# Reshaping a nanobody against an Hpt domain

The nanobody in this example covered a helical surface of an Hpt domain-containing protein from Rhodobacterales. Much of that surface was acidic, with aspartate and glutamate side chains lying beside a hydrophobic patch of isoleucine, valine and phenylalanine.

Target sequence: MINWNKADELREDIGVDDFGEIVEVFLQEVEEELATLTDKPVAELPASMHFLKGSALNLGFEDFAEKCRQGERAANQIEISALLSCYNASKKQFLEKYQLD

Starting nanobody sequence: EVQLVESGGGVVQPGGSLRLSCAASGFNFRILIQYWYRQAAGIERELIARISRHGILTYVDSVKGRFTISRDNSENTMYLQMNSLRAEDTGLYYCAKIIYNRPDPTAPLIWGQGTLVTVSS

The two are predicted to dock like this:
């Protein structure tokens, strides 16, 4: 589920013409962080979840943000494959909405 | 936390040149997109030059061929070289940038205070 009001606020704050380039940065930074998760000790995962949650909330990725919040609270219970699946579904829906795919 | 400081404004005769600078300072940020705007008295602020994240330069027609935007990536500084200045170029020139912050991921548009350019005989 995506909070489109939040996503539209980001779009208005940045400007329509520049939105695509900034979304590219947000998604790249999220994907780089996601790629590090399997190589981290559990003690470092809460910081990763905190960063991912913040990125998700800015984009309006509500379901992804909730999974990140749960992982921040219970890092030993993170299911990385489920996290990636949720992110990828949100990314696809988001890019289709704004014609950035 | 991140601040933009413009410099280089002043009084110049028509046909003259000025070079504006805009430096970003702060911690834990990257520069993404950079802009110069200007505002003449009684007129809305207008975008005049832009460097995209990927280095693509865009100018409004009224300044094409006379103004050049550039950047120094190592020092987070942007420049506007203004040549062949005209009375119509008089105004307050603003630097603006979209930055990316970590560890709290945000991409705000931030503004400098402006630097005054006056073109008069």
């Amino acid at each position: 589920m995506i909070n489109w009001n939040k996503a539209d606020e980001l779009r208005e704050d940045i400007g329509v013409d520049d939105f695509g380039e900034i979304v590219e940065v947000f998604l790249q930074e999220v994907e780089e962080e996601l790629a590090t998760l399997t190589d981290k000790p559990v003690a470092e995962l809460p910081a990763s979840m905190h960063f991912l949650k913040g990125s998700a909330l800015n984009l309006g990725f509500e379901d992804f943000a909730e999974k990140c919040r749960q992982g921040e609270r219970a890092a030993n219970q993170i299911e990385i494959s489920a996290l990636l699946s949720c992110y990828n579904a949100s990314k696809k829906q988001f890019l289709e909405k704004y014609q950035l795919d | 936390e991140v601040q933009l400081v413009e410099s280089g404004g002043g009084v110049v005769q028509p046909g003259g040149s000025l070079r504006l600078s805009c430096a970003a300072s702060g911690f834990n940020f990257r520069i993404l997109i950079q802009y110069w705007y200007r505002q003449a008295a009684g007129i809305e602020r207008e975008l005049i030059a832009r460097i995209s994240r990927h280095g693509i330069l865009t100018y409004v027609d009224s300044v094409k061929g006379r103004f050049t935007i550039s950047r120094d990536n190592s020092e987070n500084t942007m420049y506007l070289q203004m040549n062949s200045l005209r009375a119509e170029d008089t105004g307050l020139y603003y630097c603006a940038k979209i930055i990316y912050n970590r560890p709290d991921p945000t991409a705000p548009l931030i503004w400098g205070q402006g630097t005054l350019v006056t073109v008069s005989s």

All structures and binding changes described here were computed predictions, not laboratory measurements. Each step altered the best design so far, and residues belong to the binder unless identified as the target's.

## Step 1: glutamine in place of Arg50

Arg50, in CDR2, formed salt bridges with target Asp18 and Glu21. Glutamine here greatly weakened predicted binding. The variant could not be placed reliably on the target, probably because a shorter, neutral amide could not replace the charge pairing with these carboxylates.

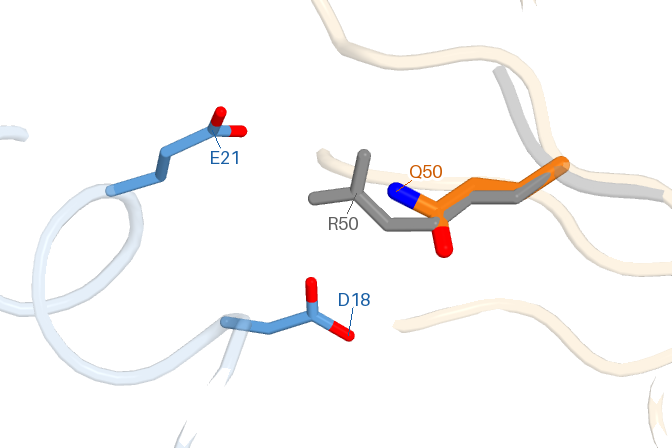
Glutamine (orange) in place of Arg50 (gray), overlaid on the earlier pose beside target Asp18 and Glu21 (blue). Here and below, any dashes link polar atoms that lie close in one sampled model; the text follows the consensus of the predictions, so the two can differ.

## Step 2: arginine in place of Leu32, threonine in place of Pro105

Leu32, in CDR1, rested against target Ile22 and Val25. Pro105, in CDR3, lay on target Phe51, Gly54 and Ser55, with a backbone hydrogen bond to target Asn58. The prediction for this pair was far worse, and no dependable binding pose emerged. Either a charge on the hydrophobic patch or the loss of proline's rigidity could have been responsible.

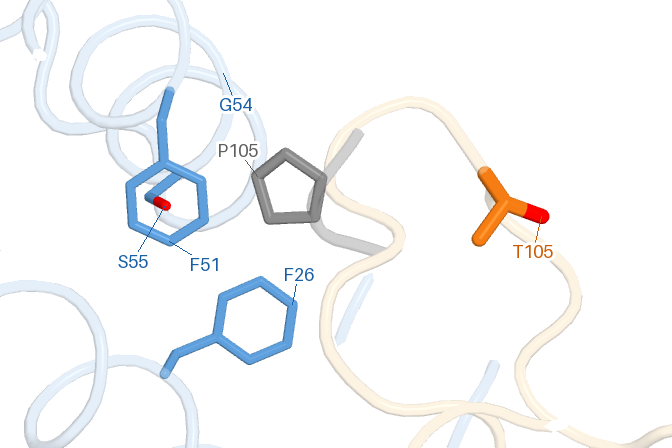
Threonine in place of Pro105, overlaid on the earlier pose near target Phe51, Gly54 and Ser55.

## Step 3: tyrosine in place of Leu32, valine in place of Ile98

Leu32 and the CDR3 residue Ile98 both touched target Ile22. Carrying these substitutions, the binder was severely impaired in predicted binding, and its position became uncertain. Tyrosine may have crowded the patch, or the shorter valine may have left a gap.

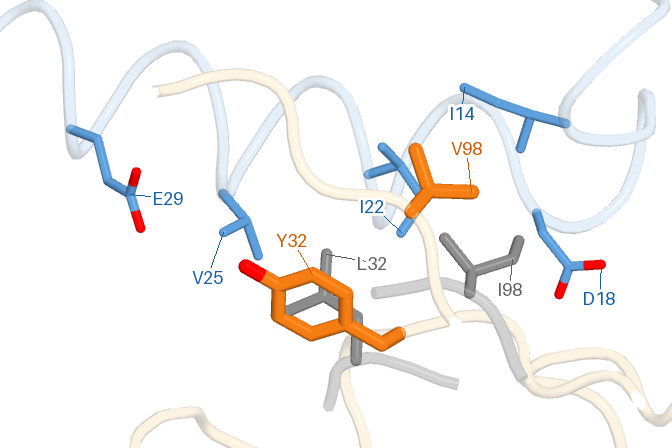
Tyrosine in place of Leu32 and valine in place of Ile98, near target Ile14, Ile22 and Val25.

## Step 4: leucine in place of Ile33, phenylalanine in place of Tyr35

In CDR1, Ile33 contacted target Asp18, Glu21 and Ile22, while Tyr35 lay against target Asp18 and hydrogen-bonded to it. The variant was expected to bind far less tightly than the starting design, which remained the best so far. Its contacts could not be trusted, but plausible causes were the missing hydroxyl and leucine's different branching.

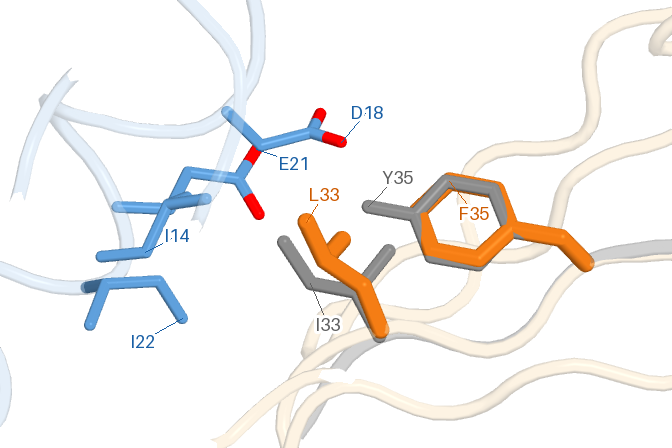
Leucine in place of Ile33 and phenylalanine in place of Tyr35, overlaid on the earlier pose near target Asp18, Glu21 and Ile22.

## Step 5: isoleucine in place of Arg53, serine in place of Thr106

Arg53, in CDR2, engaged the target through a salt bridge to Glu24, a hydrogen bond to Gln28, packing against Val25 and a backbone hydrogen bond to Glu21. Thr106 only grazed target Phe26 and Asn58. This variant was a stronger predicted binder, and both substitutions were carried forward.

Ile53 kept the backbone bond and leaned on target Glu21, giving up arginine's other contacts. Ser106 remained peripheral, while nearby Asp104 gained a hydrogen bond to target His50. CDR3 may have settled more favorably, although neither substitution could be credited alone.

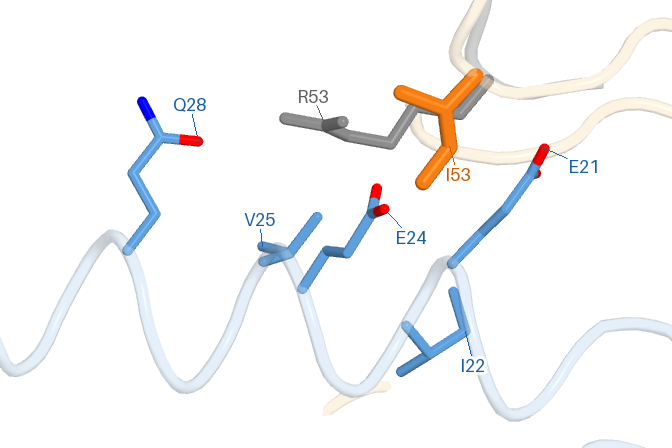
Isoleucine in place of Arg53, near target Glu21, Glu24, Val25 and Gln28.

## Step 6: tyrosine in place of His54

His54, in CDR2, hydrogen-bonded to target Glu24. For this binder, tyrosine was roughly neutral in predicted binding and was not kept. It preserved the bond and added packing against target Glu21, suggesting that either polar ring could serve here.

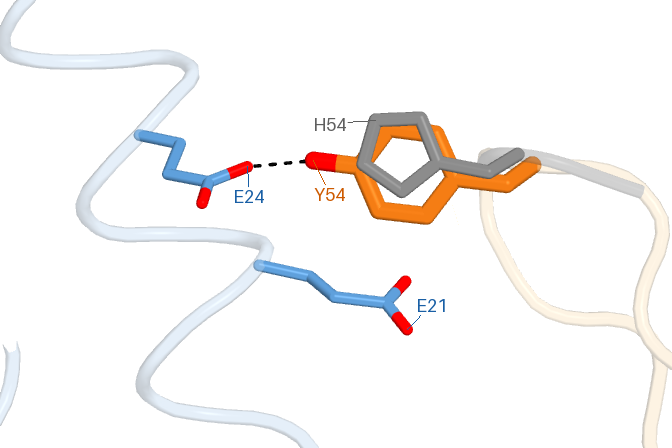
Tyrosine in place of His54, beside target Glu21 and Glu24.

## Step 7: lysine in place of Leu109

Leu109, in CDR3, had no persistent contact with the target. Lysine here strengthened predicted binding and joined the best design so far. It found no lasting partner either, so contacts did not explain the gain. Long-range attraction to the acidic surface was one possibility.

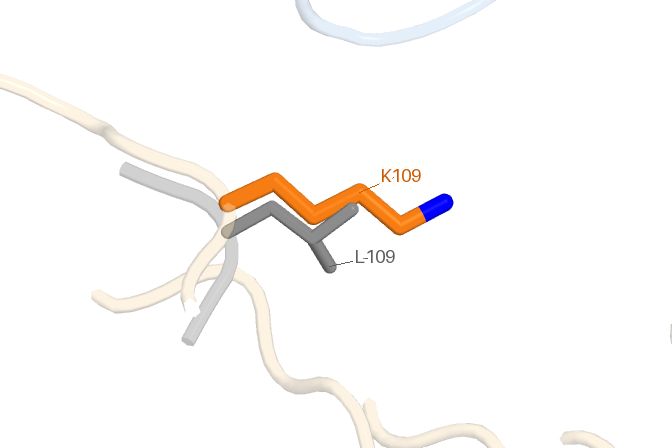
Lysine in place of Leu109, with no target residue close enough to draw.

## Step 8: threonine in place of Asn28, arginine in place of Ile53, phenylalanine in place of Tyr100

Asn28 had no regular partner, Ile53 touched target Glu21, and Tyr100 lay across target Val25, Phe26 and Glu29. The computed verdict was worse binding, and the set was dropped.

Thr28 stayed unengaged, Arg53 recovered its original contacts, and Phe100 kept tyrosine's packing while also reaching target Phe51. Added contacts thus did not guarantee improvement. Partly reversing step 5, or removing the hydroxyl, may have carried a cost.

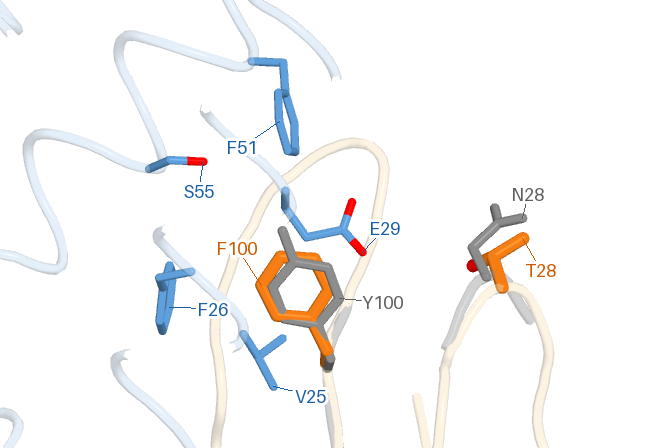
Phenylalanine in place of Tyr100 and threonine in place of Asn28, with target Val25, Phe26, Glu29 and Phe51.

## Step 9: serine in place of Phe29, aspartate in place of Arg30, threonine in place of Ser106

Arg30 formed a salt bridge with target Glu29. The binder's Phe29 made no stable target contact, and Ser106 brushed target Phe26 and Asn58. With these changes, predicted binding was impaired relative to the best design so far.

Neither Ser29 nor Asp30 engaged the target, and Thr106 only skimmed target Phe26. Reversing the charge opposite a glutamate was the likeliest cause, though losing Phe29 might also have loosened CDR1.

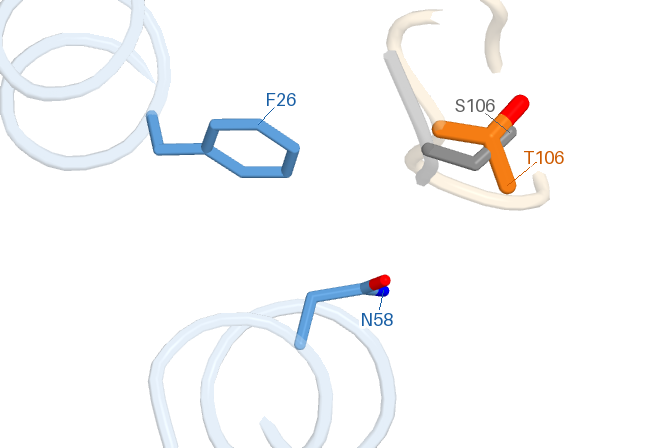
Threonine in place of Ser106, near target Phe26 and Asn58.

## Step 10: glycine in place of Tyr35, arginine in place of Ile53

Tyr35 held target Asp18 through packing and a hydrogen bond, and Ile53 rested on target Glu21. The variant was predicted to bind much less tightly than the best design so far.

Gly35 lost hold of the target, Arg53 met only target Val25, and Ile98 parted from target Ile22. Removing the aromatic side chain probably disturbed its neighborhood as well as its own contacts.

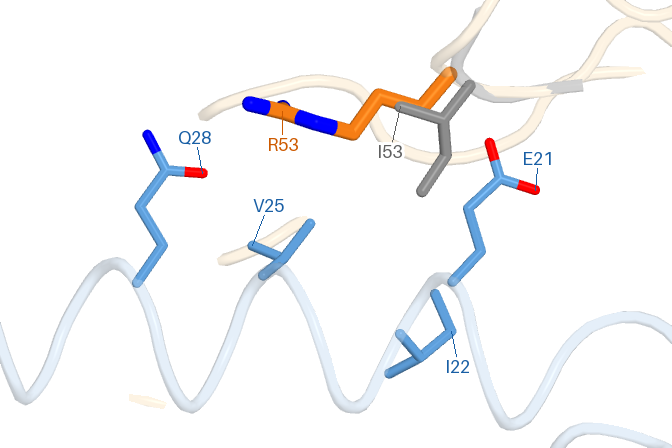
Arginine in place of Ile53, with target Glu21, Ile22, Val25 and Gln28.

## Step 11: tyrosine in place of His54, arginine in place of Asn101, aspartate in place of Pro108

By now His54 only grazed target Glu21, and neither Asn101 nor Pro108 touched the target consistently. The variant was a stronger binder in the prediction and became the best design so far.

Tyr54 hydrogen-bonded to target Glu24, Arg101 had no steady partner, and Asp108 just reached target Ile14. Restoring that bond may have helped, but tyrosine alone had been neutral in step 6, so indirect effects of the CDR3 substitutions were also plausible.

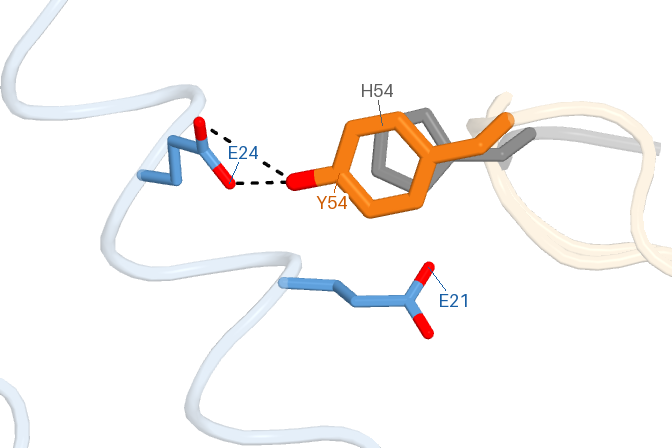
Tyrosine in place of His54, near target Glu21 and Glu24.

## Step 12: isoleucine in place of Leu32, asparagine in place of Tyr54, glutamate in place of Tyr100

Leu32 and Tyr100 covered the hydrophobic patch around target Val25, and Tyr54 bonded to target Glu24. Together the substitutions greatly hindered predicted binding, leaving no credible pose. Glu100 was the chief suspect, since it replaced an aromatic ring with a negative charge near target Glu29, but its effect was not isolated.

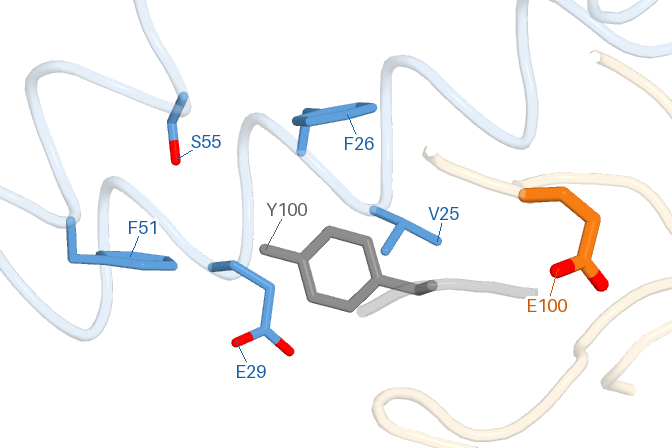
Glutamate in place of Tyr100, overlaid on the earlier pose near target Val25, Phe26 and Glu29.

## Step 13: arginine in place of Ile53, histidine in place of Tyr54, alanine in place of Pro105

Ile53 and Tyr54 engaged target Glu21 and Glu24 respectively, while Pro105 covered target Phe51, Gly54 and Ser55. This combination weakened predicted binding and was set aside.

Arg53 regained its salt bridge to target Glu24, which His54 scarcely reached. Ala105 kept the backbone bond but missed target Gly54, and Asp104 lost target His50. A looser CDR3 fit, the CDR2 reversions or both may have been responsible.

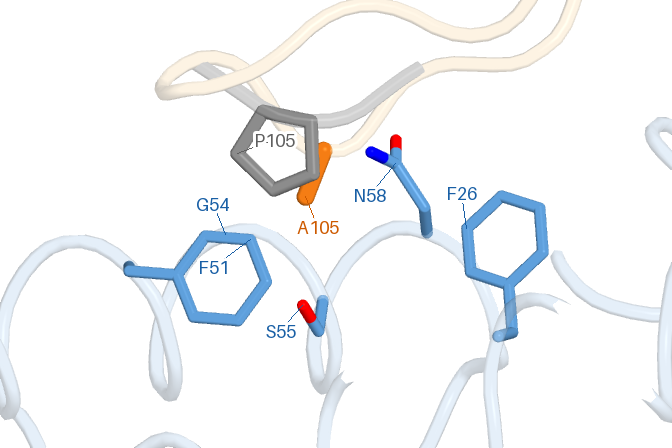
Alanine in place of Pro105, beside target Phe51, Gly54, Ser55 and Asn58.

## Step 14: phenylalanine in place of Tyr100, serine in place of Pro105, tyrosine in place of Lys109

Tyr100 and Pro105 covered the surface around target Phe26 and Phe51, and Lys109 now lightly touched target Asp13 and Ile14. The computed result was far worse than the best design so far.

Phe100 again reached target Phe51, Ser105 added a hydrogen bond to target Ser55, and Tyr109 grazed target Ile14. However, Tyr35 stopped packing against target Asp18, and Asp104 lost target His50, suggesting a wider shift that outweighed the local gains.

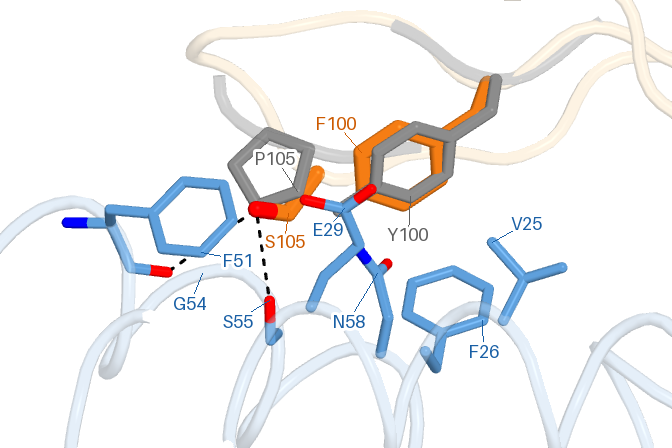
Serine in place of Pro105 and phenylalanine in place of Tyr100, near target Phe26, Phe51 and Ser55.

## Step 15: tyrosine in place of Arg30

Arg30 still paired with target Glu29. Carrying tyrosine, the binder was essentially unchanged in predicted binding, so arginine stayed. Tyr30 hydrogen-bonded to the same glutamate, which suggested that a neutral donor could stand in for the positive charge.

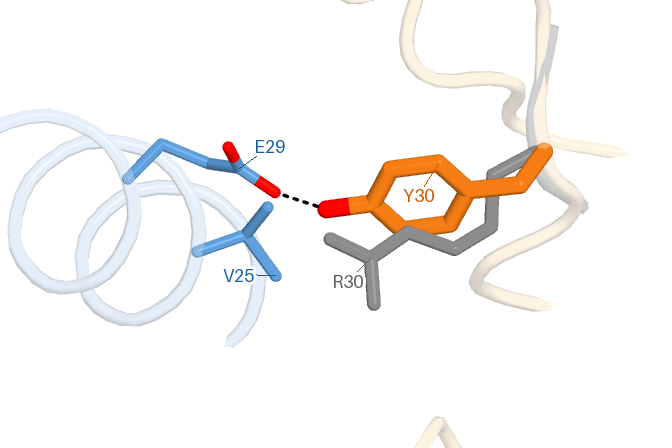
Tyrosine in place of Arg30, beside target Val25 and Glu29.

## Step 16: tyrosine in place of Pro105

Pro105 fitted against target Phe51, Gly54 and Ser55. The tyrosine variant was expected to bind far more weakly than the best design so far.

Tyr105 kept the backbone bond but left target Ser55. Elsewhere, Tyr100 lost target Val25, Arg102 its salt bridge to target Glu33, and Asp104 its bond to target His50. Because this substitution came alone, it implied that proline's compact, rigid ring helped seat much of CDR3.

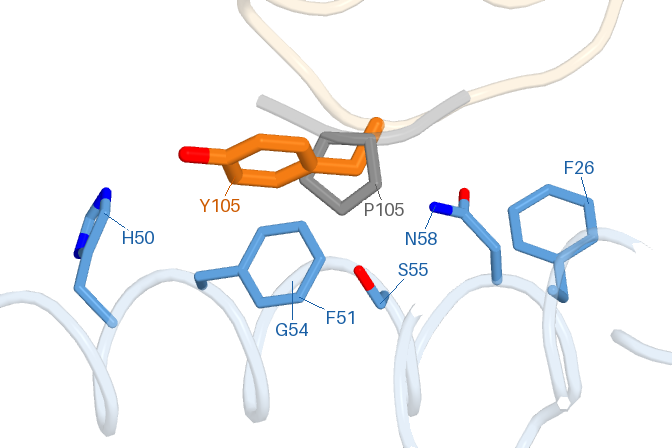
Tyrosine in place of Pro105, near target His50, Phe51, Gly54 and Ser55.

## Step 17: lysine in place of Tyr54, valine in place of Pro105, tryptophan in place of Ala107

Tyr54 bonded to target Glu24, Pro105 sat over target Gly54 and its neighbors, and Ala107 touched target Phe26. This variant was a much weaker predicted binder and was not kept.

Lys54 made only glancing contact, Val105 retained proline's partners, and Trp107 spread across target Leu10, Ile14, Phe26 and Asn58. Meanwhile Ile33 lost target Glu21, Tyr100 lost target Val25, and Arg102 lost target Glu33. Tryptophan's bulk or proline's absence may have displaced the binder.

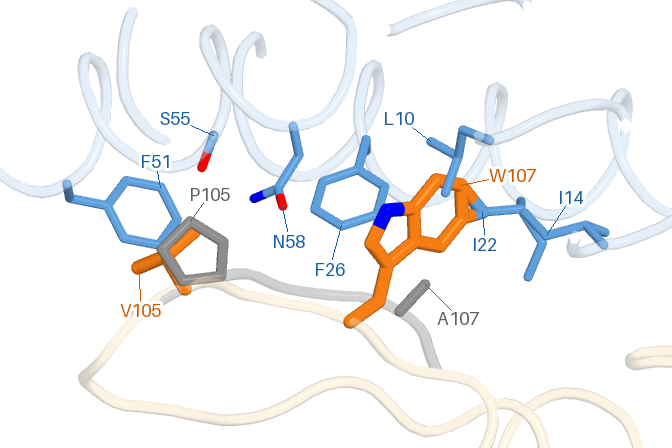
Valine in place of Pro105 and tryptophan in place of Ala107, near target Leu10, Ile14, Phe26 and Phe51.

## The final design and what the target favored

The best design overall came from step 11 and was predicted to bind far better than the starting nanobody. Its new residues were Ile53, Tyr54, Arg101, Ser106, Asp108 and Lys109.

Final sequence: EVQLVESGGGVVQPGGSLRLSCAASGFNFRILIQYWYRQAAGIERELIARISIYGILTYVDSVKGRFTISRDNSENTMYLQMNSLRAEDTGLYYCAKIIYRRPDPSADKIWGQGTLVTVSS

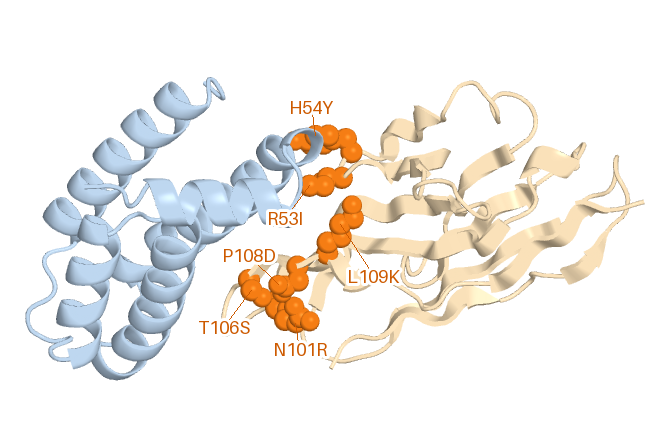
The final complex, with the target pale blue, the binder pale orange and the side chains that differ from the start as orange spheres.

The predictions favored positive charges and hydrogen-bond donors facing the target's carboxylates. Arg50, opposite target Asp18 and Glu21, was the clearest case. It was accompanied by Tyr35 at target Asp18 and Arg102 at target Glu29 and Glu33. Binder position 30 accepted arginine or tyrosine, and position 54 histidine or tyrosine.

On the hydrophobic patch, they favored the aliphatic Leu32, Ile33 and Ile98, the aromatic Tyr100 and the small Ala107, although these were only varied in combinations. Proline was preferred at position 105, and Asp104 beside it bonded to target His50 in the final design. Designs with isoleucine at position 53 fared better than those with arginine, always alongside other changes.

The predictions argued against neutralizing Arg50, replacing Pro105, trimming Tyr35, placing acidic side chains near target Glu29, or adding charge or bulk over the hydrophobic patch. New contacts were a poor trade when they came with the loss of established ones elsewhere.